The target is the acetyltransferase YpeA, or possibly one domain of it. The site is the exposed edge of a beta sheet with its neighbouring helices and loops, where a 65-residue minibinder lays its first strand alongside one of the target's.

Target sequence: MERFFRQFDEVSFCEWQDAKCLRGVLIQKTTTAYLAFDVAGEIVGAVLGGMLGSRGTINHLAVSPRYRSQGVGQRLVEAASSDMKRVGVLRMFLFVDDANLAGKRFWTAQGFCEPHGERTFERDL

Starting binder: PIYILEIVIYREDDGLKFELVPNELPEDPEEREKLFKAIYKQLIENGFDPDDALEIAIKVFKKLN

Computed backbone of the complex, before any changes:
């Protein structure tokens, strides 16, 4: 999973994260993770999301370049969204780099919109 | 076709365990076995512990039988 994500700059993954860190995230009960495989068993996509009460996030989404524009990303997002909805999540959010126009178009097509009048505050731990 | 599986990882008394929950599987038993072997190989190549990958493979195989 970690090695797969490192291949795709346009879909963010923390390149300095290691397998132990990823396992630590995946064991959280608030985590949802899906993988997409082709008929040869190759991993061609992945999504990792998180949940906090009625709010959910997509932290990482990656689709192999060979399978882009074939609905794989949409199916991964639908799987994660359905999982979150089932357990009571009402709203999802995510972050898209300002320069990532393809990402903005993809998320708009999935029904996401840019909110108004809000600012993001961050702090490293 | 593309197959999508959920990964569920949880802690038990004797360590970490995980489960793959497939949304859709091939109807052909030969294709199911081929997919099973391919999933196991991919998990190992992407840094999953061999024991965890084997346990997932066994659960998928039992589901097919």
């Amino acid at each position: 999973m970690e090695r797969f994500f490192r291949q795709f700059d346009e879909v963010s993954f923390c390149e300095w994260q290691d397998a132990k860190c990823l396992r630590g995230v995946l064991i959280q009960k608030t985590t949802t993770a899906y993988l997409a495989f082709d008929v040869a068993g190759e991993i061609v996509g992945a999504v990792l999301g998180g949940m906090l009460g009625s709010r959910g996030t997509i932290n990482h989404l990656a689709v192999s370049p060979r399978y882009r524009s074939q609905g794989v990303g949409q199916r991964l997002v639908e799987a994660a969204s359905s999982d979150m909805k089932r357990v009571g999540v009402l709203r999802m959010f995510l972050f898209v780099d300002d320069a990532n126009l393809a990402g903005k178009r993809f998320w708009t097509a999935q029904g996401f919109c840019e909110p108004h009048g809000e600012r993001t505050f961050e702090r490293d731990l | 076709p593309i197959y999508i599986l959920e990964i569920v990882i949880y802690r038990e008394d004797d360590g970490l365990k995980f489960e793959l929950v497939p949304n859709e599987l091939p109807e052909d038993p030969e294709e199911r076995e081929k997919l099973f072997k391919a999933i196991y190989k991919q998990l190992i190549e992407n840094g999953f512990d061999p024991d965890d990958a084997l346990e997932i493979a066994i659960k998928v195989f039992k589901k097919l039988n």

Every structure here is a prediction, and every binding outcome is computed from those structures rather than measured. All substitutions are in the binder.

## Step 1: Strand and helix

What do L5M, E6K, F36A and N46Q do to the starting design? Leu5 touches target Leu35 and Phe37, Glu6 lies against Tyr34 near Asp83, Phe36 has no steady partner, and Asn46 hydrogen-bonds to Met1.

Prediction: The variant scores far above the start and becomes the best design so far. Lys6 forms a salt bridge with target Asp83, Met5 keeps leucine's contacts, Ala36 makes none, and Gln46 only grazes the target. Turning repulsion into attraction probably helps, though no substitution is isolated.

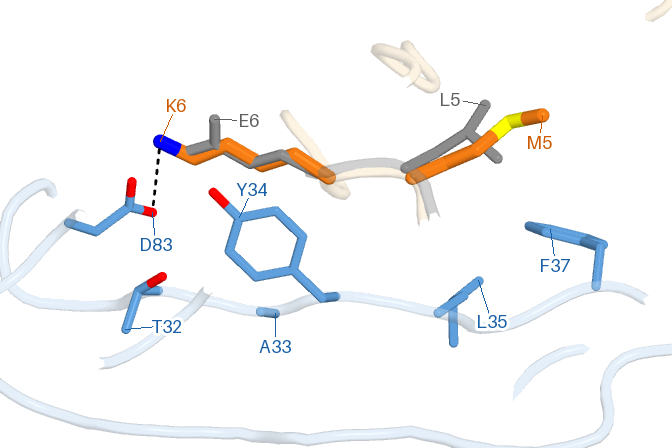
L5M and E6K near target Tyr34, Leu35, Phe37 and Asp83, with old side chains gray, new ones orange and target residues blue. The close-ups each come from a single predicted structure, whose polar contacts are dashed; the discussion ignores those that don't recur across predictions.

## Step 2: Positions 1 and 9

How do P1S and I9M fare? Pro1 rests against target Val39, and Ile9 against Leu26.

Prediction: The pair ranks higher and is carried forward. Ser1 makes little contact, while Met9 reaches target Phe5, Arg23 and Leu26. Its longer, flexible side chain may cover this helical surface better.

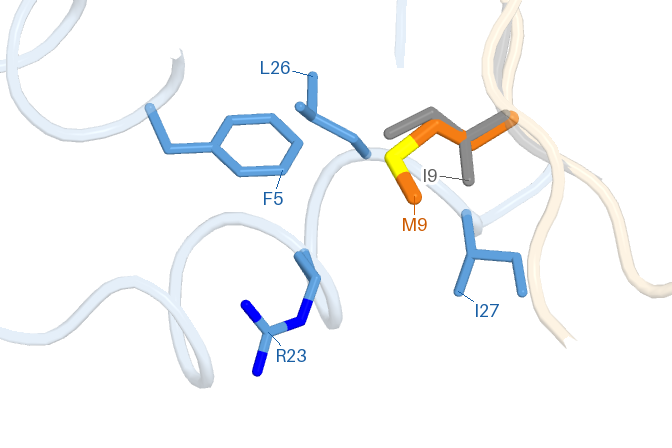
I9M beside target Phe5, Arg23, Leu26 and Ile27.

## Step 3: Two shorter residues

What follows from E24D and A38G? Glu24 forms a salt bridge with target Arg75, and Ala38 touches Ala40.

Prediction: Together they are predicted to be helpful, and both stay. Asp24 keeps the bridge, and Gly38 only brushes target Ala40 and Gly41. Losing a methyl group may let the helix settle differently, as binder Gln42 gains a hydrogen bond to the backbone of target Ile43.

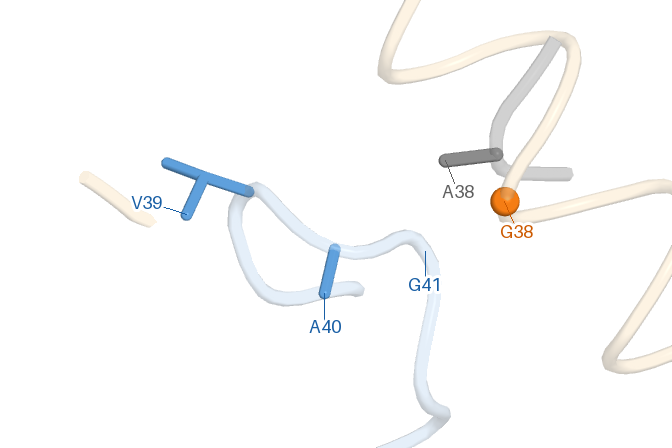
A38G beside target Val39, Ala40 and Gly41.

## Step 4: Around target Phe37

What about M5L, K34L, I39N and Q46M? Met5 and Ile39 both touch target Phe37, Lys34 skims Val39, and Gln46 meets Arg3.

Prediction: This set scores far below the best design so far and is dropped. Leu5 and Asn39 still meet target Phe37, Leu34 touches Val39, and Met46 touches Met1. A polar amide against the aromatic ring is a plausible cost, as are the hydrogen bonds lost by binder Gln42 and Glu45.

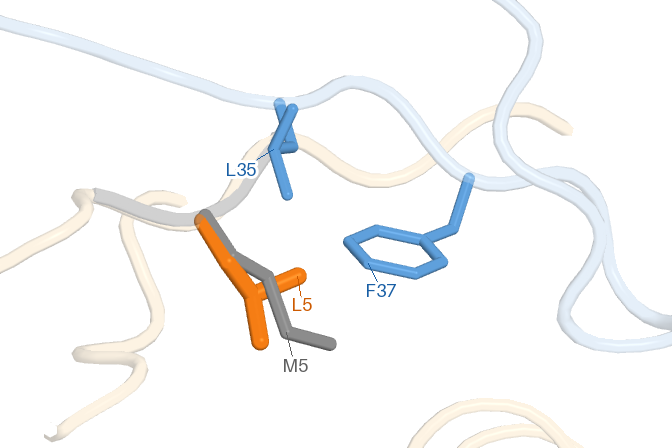
M5L beside target Leu35 and Phe37.

## Step 5: Serine at 42

What does Q42S do alone? Gln42 lies against target Ile43 and hydrogen-bonds to its backbone.

Prediction: The variant is predicted to bind more tightly and becomes the best design so far. Ser42 still touches target Ile43 but bonds to the backbone of Gly41. A short polar side chain seems to suit this loop, even though binder Asp24 loses its bridge to target Arg75.

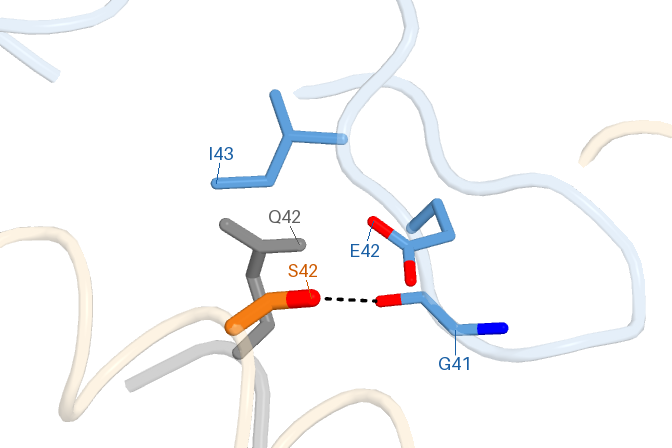
Q42S beside target Gly41, Glu42 and Ile43.

## Step 6: The second strand

How does L20M compare? Leu20, on the binder's second strand, touches target Phe37.

Prediction: It ranks lower, so leucine stays. Met20 finds no steady partner, which suggests that branched leucine holds its place against the ring better than a flexible chain does.

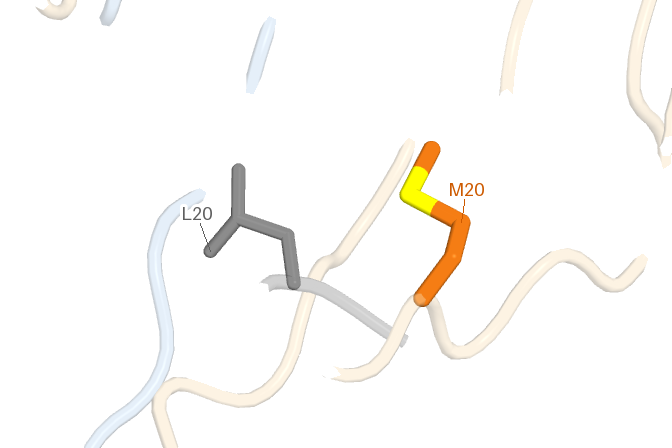
L20M, with the old binder laid onto the new pose and no target residue close enough to draw.

## Step 7: Histidine at 7

What is the effect of I7H? Ile7 pairs through its backbone with target Ala33 and also touches Met1, Leu26, Tyr34 and Leu35.

Prediction: The substitution is predicted to be harmful and is rejected. His7 keeps the pairing but loses target Tyr34 and Leu35. A flat, polar ring probably fits this hydrophobic patch poorly.

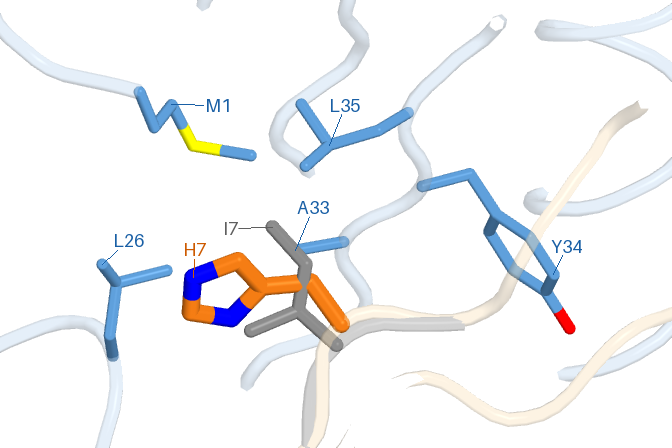
I7H among target Met1, Leu26, Ala33, Tyr34 and Leu35.

## Step 8: Charge at 45

What happens when E45R reverses a charge? Glu45 has a backbone hydrogen bond with target Arg3.

Prediction: The change is predicted to be harmless but no improvement, so Glu45 remains. Arg45 trades that bond for a salt bridge with target Glu42. Exposed salt bridges often contribute little, which may apply here.

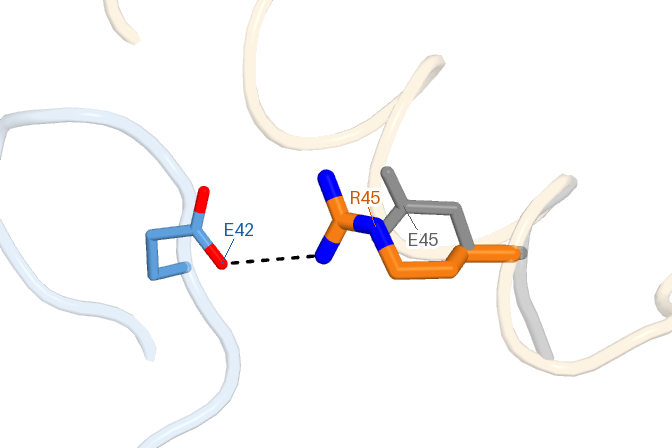
E45R beside target Glu42.

## Step 9: Four scattered positions

How do I7V, L20I, K34Y and E45R perform together? Ile7 fills the patch around target Leu26 and Leu35, Leu20 touches Phe37, Lys34 touches Ala40, and Glu45 bonds to Arg3.

Prediction: The combination scores below the best design so far and is set aside. Val7 no longer reaches target Leu26, and Ile20 hardly meets Phe37. Tyr34 of the binder adds target Val39, and Arg45 adds a bridge to Glu42. Since E45R alone is neutral, the thinner hydrophobic packing is the likelier cause.

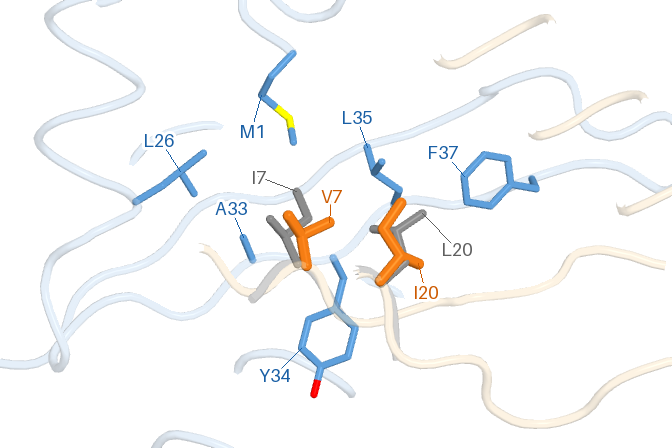
I7V and L20I near target Leu26, Ala33, Leu35 and Phe37.

## Step 10: Positions 3 and 39

What comes of Y3A with I39L? Tyr3 pairs with the backbone of target Phe37 and touches Val39, while Ile39 lies against the Phe37 side chain.

Prediction: Binding is predicted to be far weaker, and neither is kept. Ala3 retains the pairing but loses target Val39, and Leu39 still meets Phe37. The missing tyrosine ring or the altered shape at binder position 39 could be responsible.

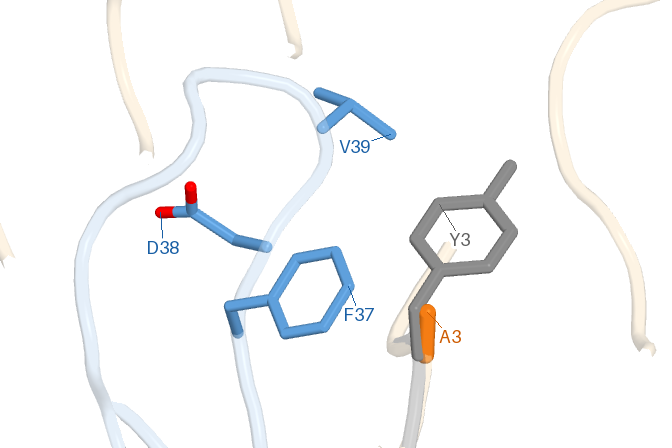
Y3A beside target Phe37, Asp38 and Val39.

## Step 11: Both ends of the strand

Where do I2R and M9I lead? Ile2 sits among target Phe37, Asp38, Tyr67 and Val72, with a backbone hydrogen bond to Arg75. Met9 touches target Arg23, Leu26 and Ile27.

Prediction: The variant ranks far lower and is discarded. Arg2 keeps only target Tyr67 and bonds to Gln70, while Ile9 loses Arg23. A charged side chain probably leaves the largely hydrophobic pocket unfilled.

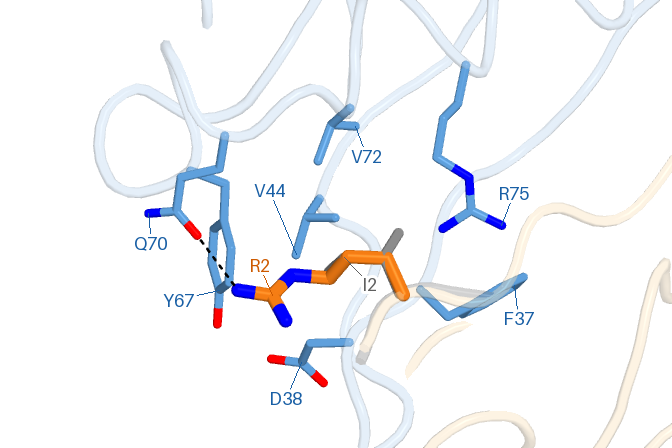
I2R near target Phe37, Tyr67, Gln70, Val72 and Arg75.

## Step 12: Leucine and proline

What do I7L and M9P bring? Ile7 spans the target from Met1 to Leu35, and Met9 covers Arg23, Leu26 and Ile27.

Prediction: They are predicted to be harmful and are not adopted. Leu7 keeps only target Leu26 and Ala33, and Pro9 only Ile27. Both cover less surface, and proline may also distort the strand.

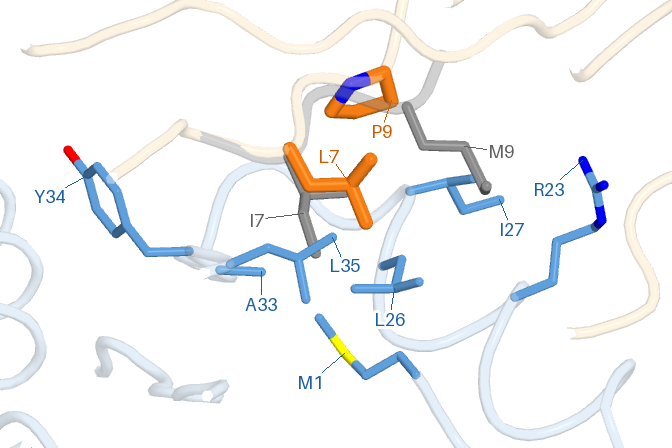
I7L and M9P near target Arg23, Leu26, Ile27, Ala33 and Leu35.

## Step 13: Neighbours in the helix

What is the result of G38A and I39D? Gly38 skims target Ala40 and Gly41, and Ile39 touches Phe37.

Prediction: The pair scores far below the best design so far and is dropped. The binder cannot be placed reliably, so its new contacts are unknown. Earlier designs accommodate Ala38, making the negative charge beside target Phe37 the stronger suspect.

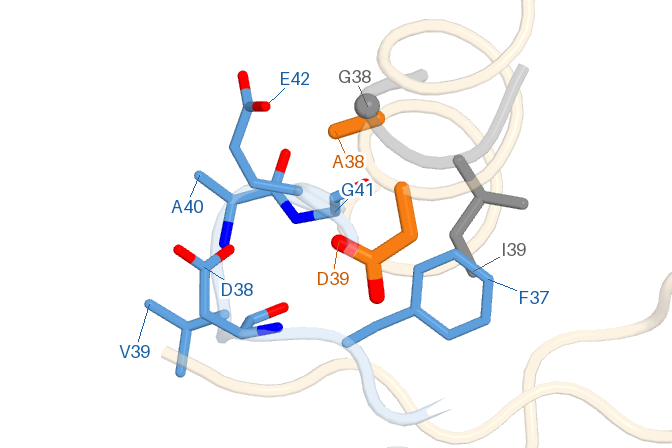
G38A and I39D near target Phe37, Ala40 and Gly41, with the variant laid onto the earlier design's pose.

## Step 14: Positions 9 and 48

How do M9L and F48V compare? Met9 touches target Arg23, Leu26 and Ile27, while Phe48 just reaches Met1.

Prediction: The variant ranks about level, leaving the best design so far unchanged. Leu9 holds target Arg23 and Leu26, and Val48 has no steady contact. Leucine seems an adequate stand-in, and the binder's Phe48 appears peripheral.

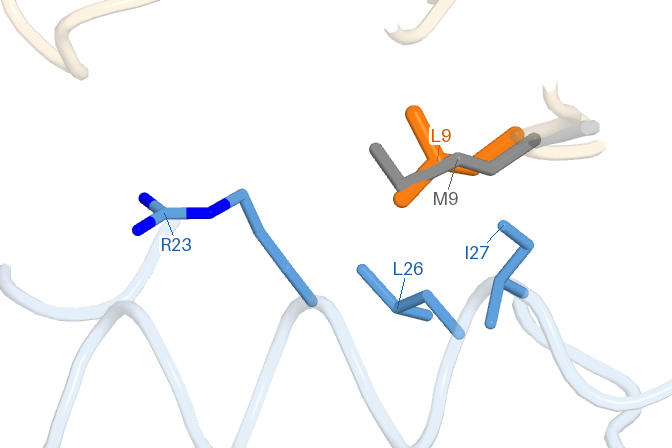
M9L beside target Arg23, Leu26 and Ile27.

## Step 15: Serine and phenylalanine

What happens with I7S and M9F? Ile7 and Met9 share target Leu26, with Ile7 extending to Leu35 and Met9 to Arg23.

Prediction: This design is predicted to bind more weakly and is rejected. Ser7 touches only target Ala33, while Phe9 gains Met1 but loses Arg23. The larger ring apparently cannot make up for the surface serine leaves bare.

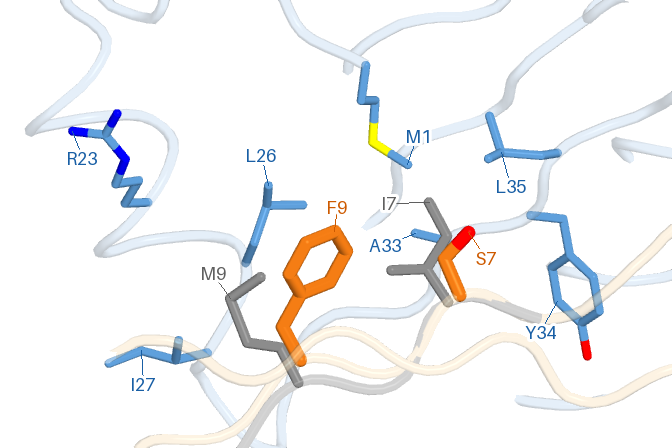
I7S and M9F near target Met1, Arg23, Leu26, Ile27 and Ala33.

## Step 16: Positions 9 and 23

What about M9E with N23H? Met9 lies across target Arg23, Leu26 and Ile27, and Asn23 grazes Tyr34 and Ala79.

Prediction: The pair ranks lower and is not kept. His23 touches target Tyr34. Glu9 bonds to the backbone of target Ile27 but forms no bridge with Arg23, so its charge may be costly beside hydrophobic side chains.

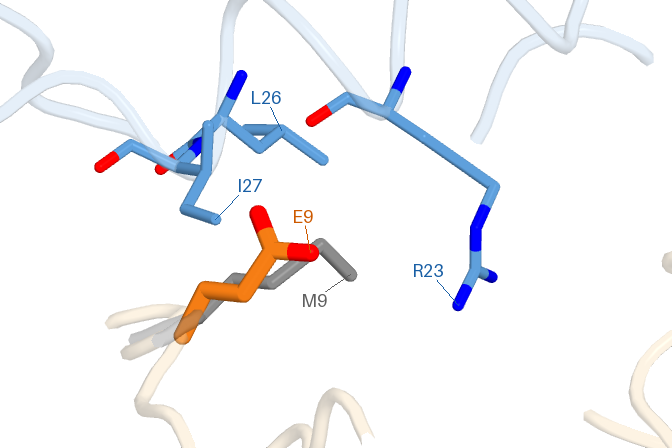
M9E beside target Arg23, Leu26 and Ile27.

## Step 17: Tryptophan at 34

What does K34W change? Lys34 touches target Ala40.

Prediction: It scores about the same, and lysine stays. Trp34 also meets only target Ala40, so the extra bulk seems to find little to cover.

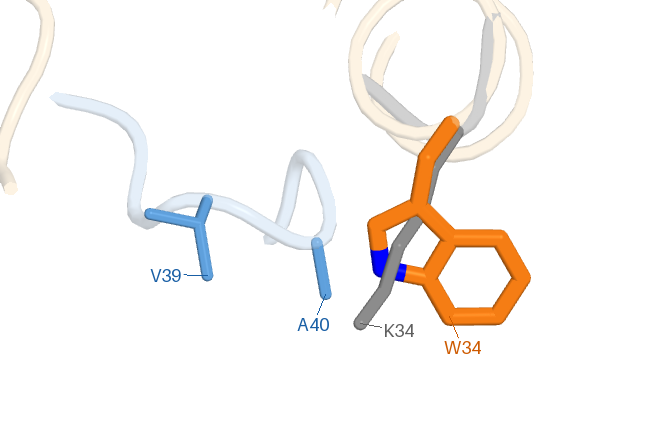
K34W beside target Val39 and Ala40.

## Step 18: Four hydrophobic positions

How do I2F, M5L, M9V and I39H fare? Ile2 occupies the pocket by target Tyr67, Met5 and Ile39 touch Phe37, and Met9 reaches Arg23.

Prediction: The set is predicted to be very harmful and is discarded. Phe2 shifts to target Gly71, Val72 and Arg75, losing Phe37, Tyr67 and the backbone bond, perhaps because its ring does not fit. Val9 loses target Arg23, while Leu5 and His39 keep Phe37. No single cause is established.

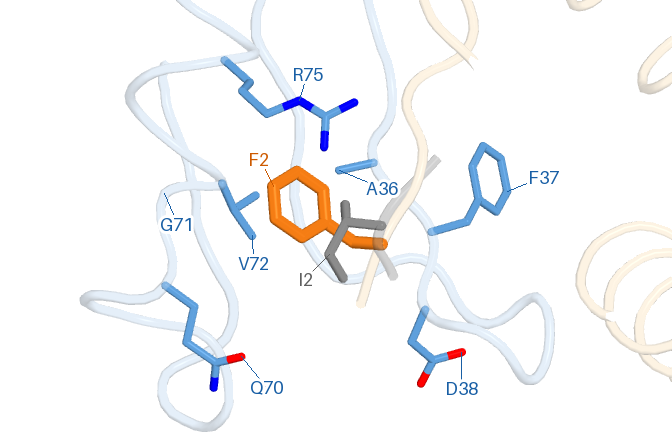
I2F near target Phe37, Gly71, Val72 and Arg75.

## Step 19: Polar contacts and position 9

What follows from K6E, M9A, S42Q and Q46N? Lys6 bridges to target Asp83, Met9 reaches Arg23, Ser42 bonds to Gly41, and Gln46 bonds to Met1 and Phe4.

Prediction: The variant scores below the best design so far and is dropped. Glu6 again places like charge near target Asp83, Ala9 loses Arg23, Gln42 bonds to Ile43, and Asn46 keeps only Met1. Several costs probably add up, including the reversal of step 5.

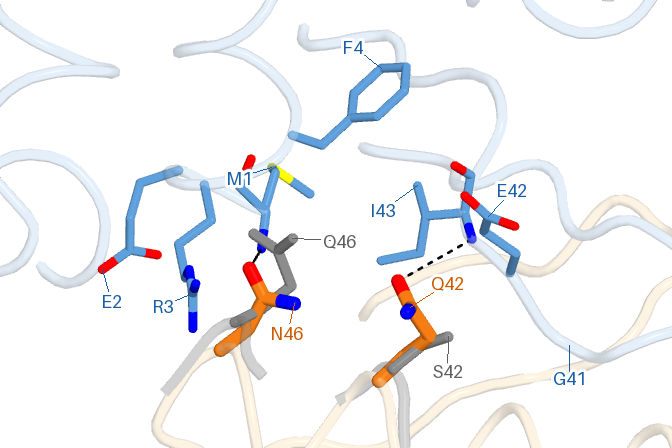
S42Q and Q46N near target Met1, Phe4, Gly41 and Ile43.

## What the target wants

The overall best is the design from step 5, carrying P1S, L5M, E6K, I9M, E24D, F36A, A38G, Q42S and N46Q. It ranks far higher than the start, with a confidently predicted interface.

Final binder: SIYIMKIVMYREDDGLKFELVPNDLPEDPEEREKLAKGIYKSLIEQGFDPDDALEIAIKVFKKLN

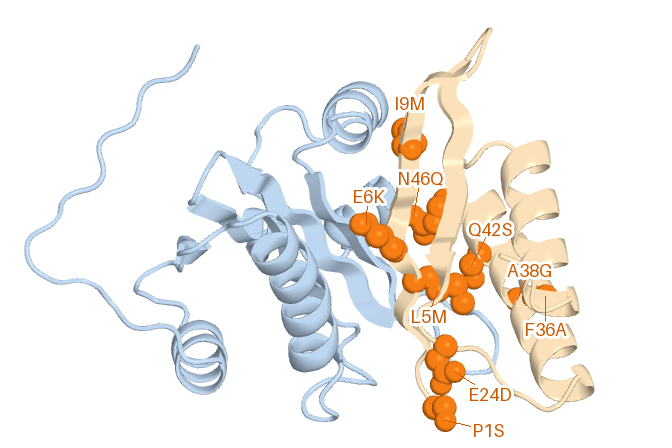
The final complex, with the target pale blue, the binder pale orange and side chains that differ from the start as orange spheres.

The predictions favor a binder strand whose positions 3, 5 and 7 pair with the backbone of target Phe37, Leu35 and Ala33. Along it they favor isoleucine at 2 and 7, tyrosine at 3, positive charge at 6 facing target Asp83, and methionine or perhaps leucine at 9. Binder Ile4 also touches target Tyr34, Ala36, Arg75 and Leu76, but is never varied.

Target Phe37 appears to want hydrophobic cover from binder Met5, Leu20 and Ile39. Every variant that replaces Ile39 ranks far lower, though always with other changes. On the binder's helix, small Ser42 is favored, along with Gly38 and Gln46 on less direct evidence, while positions 34 and 45 tolerate change.

The predictions argue against arginine or phenylalanine at binder position 2, negative charge at 6, 9 or 39, and smaller or polar residues at 7. Of these, only histidine at 7 is tested alone, so the rest remain inferences from combined substitutions.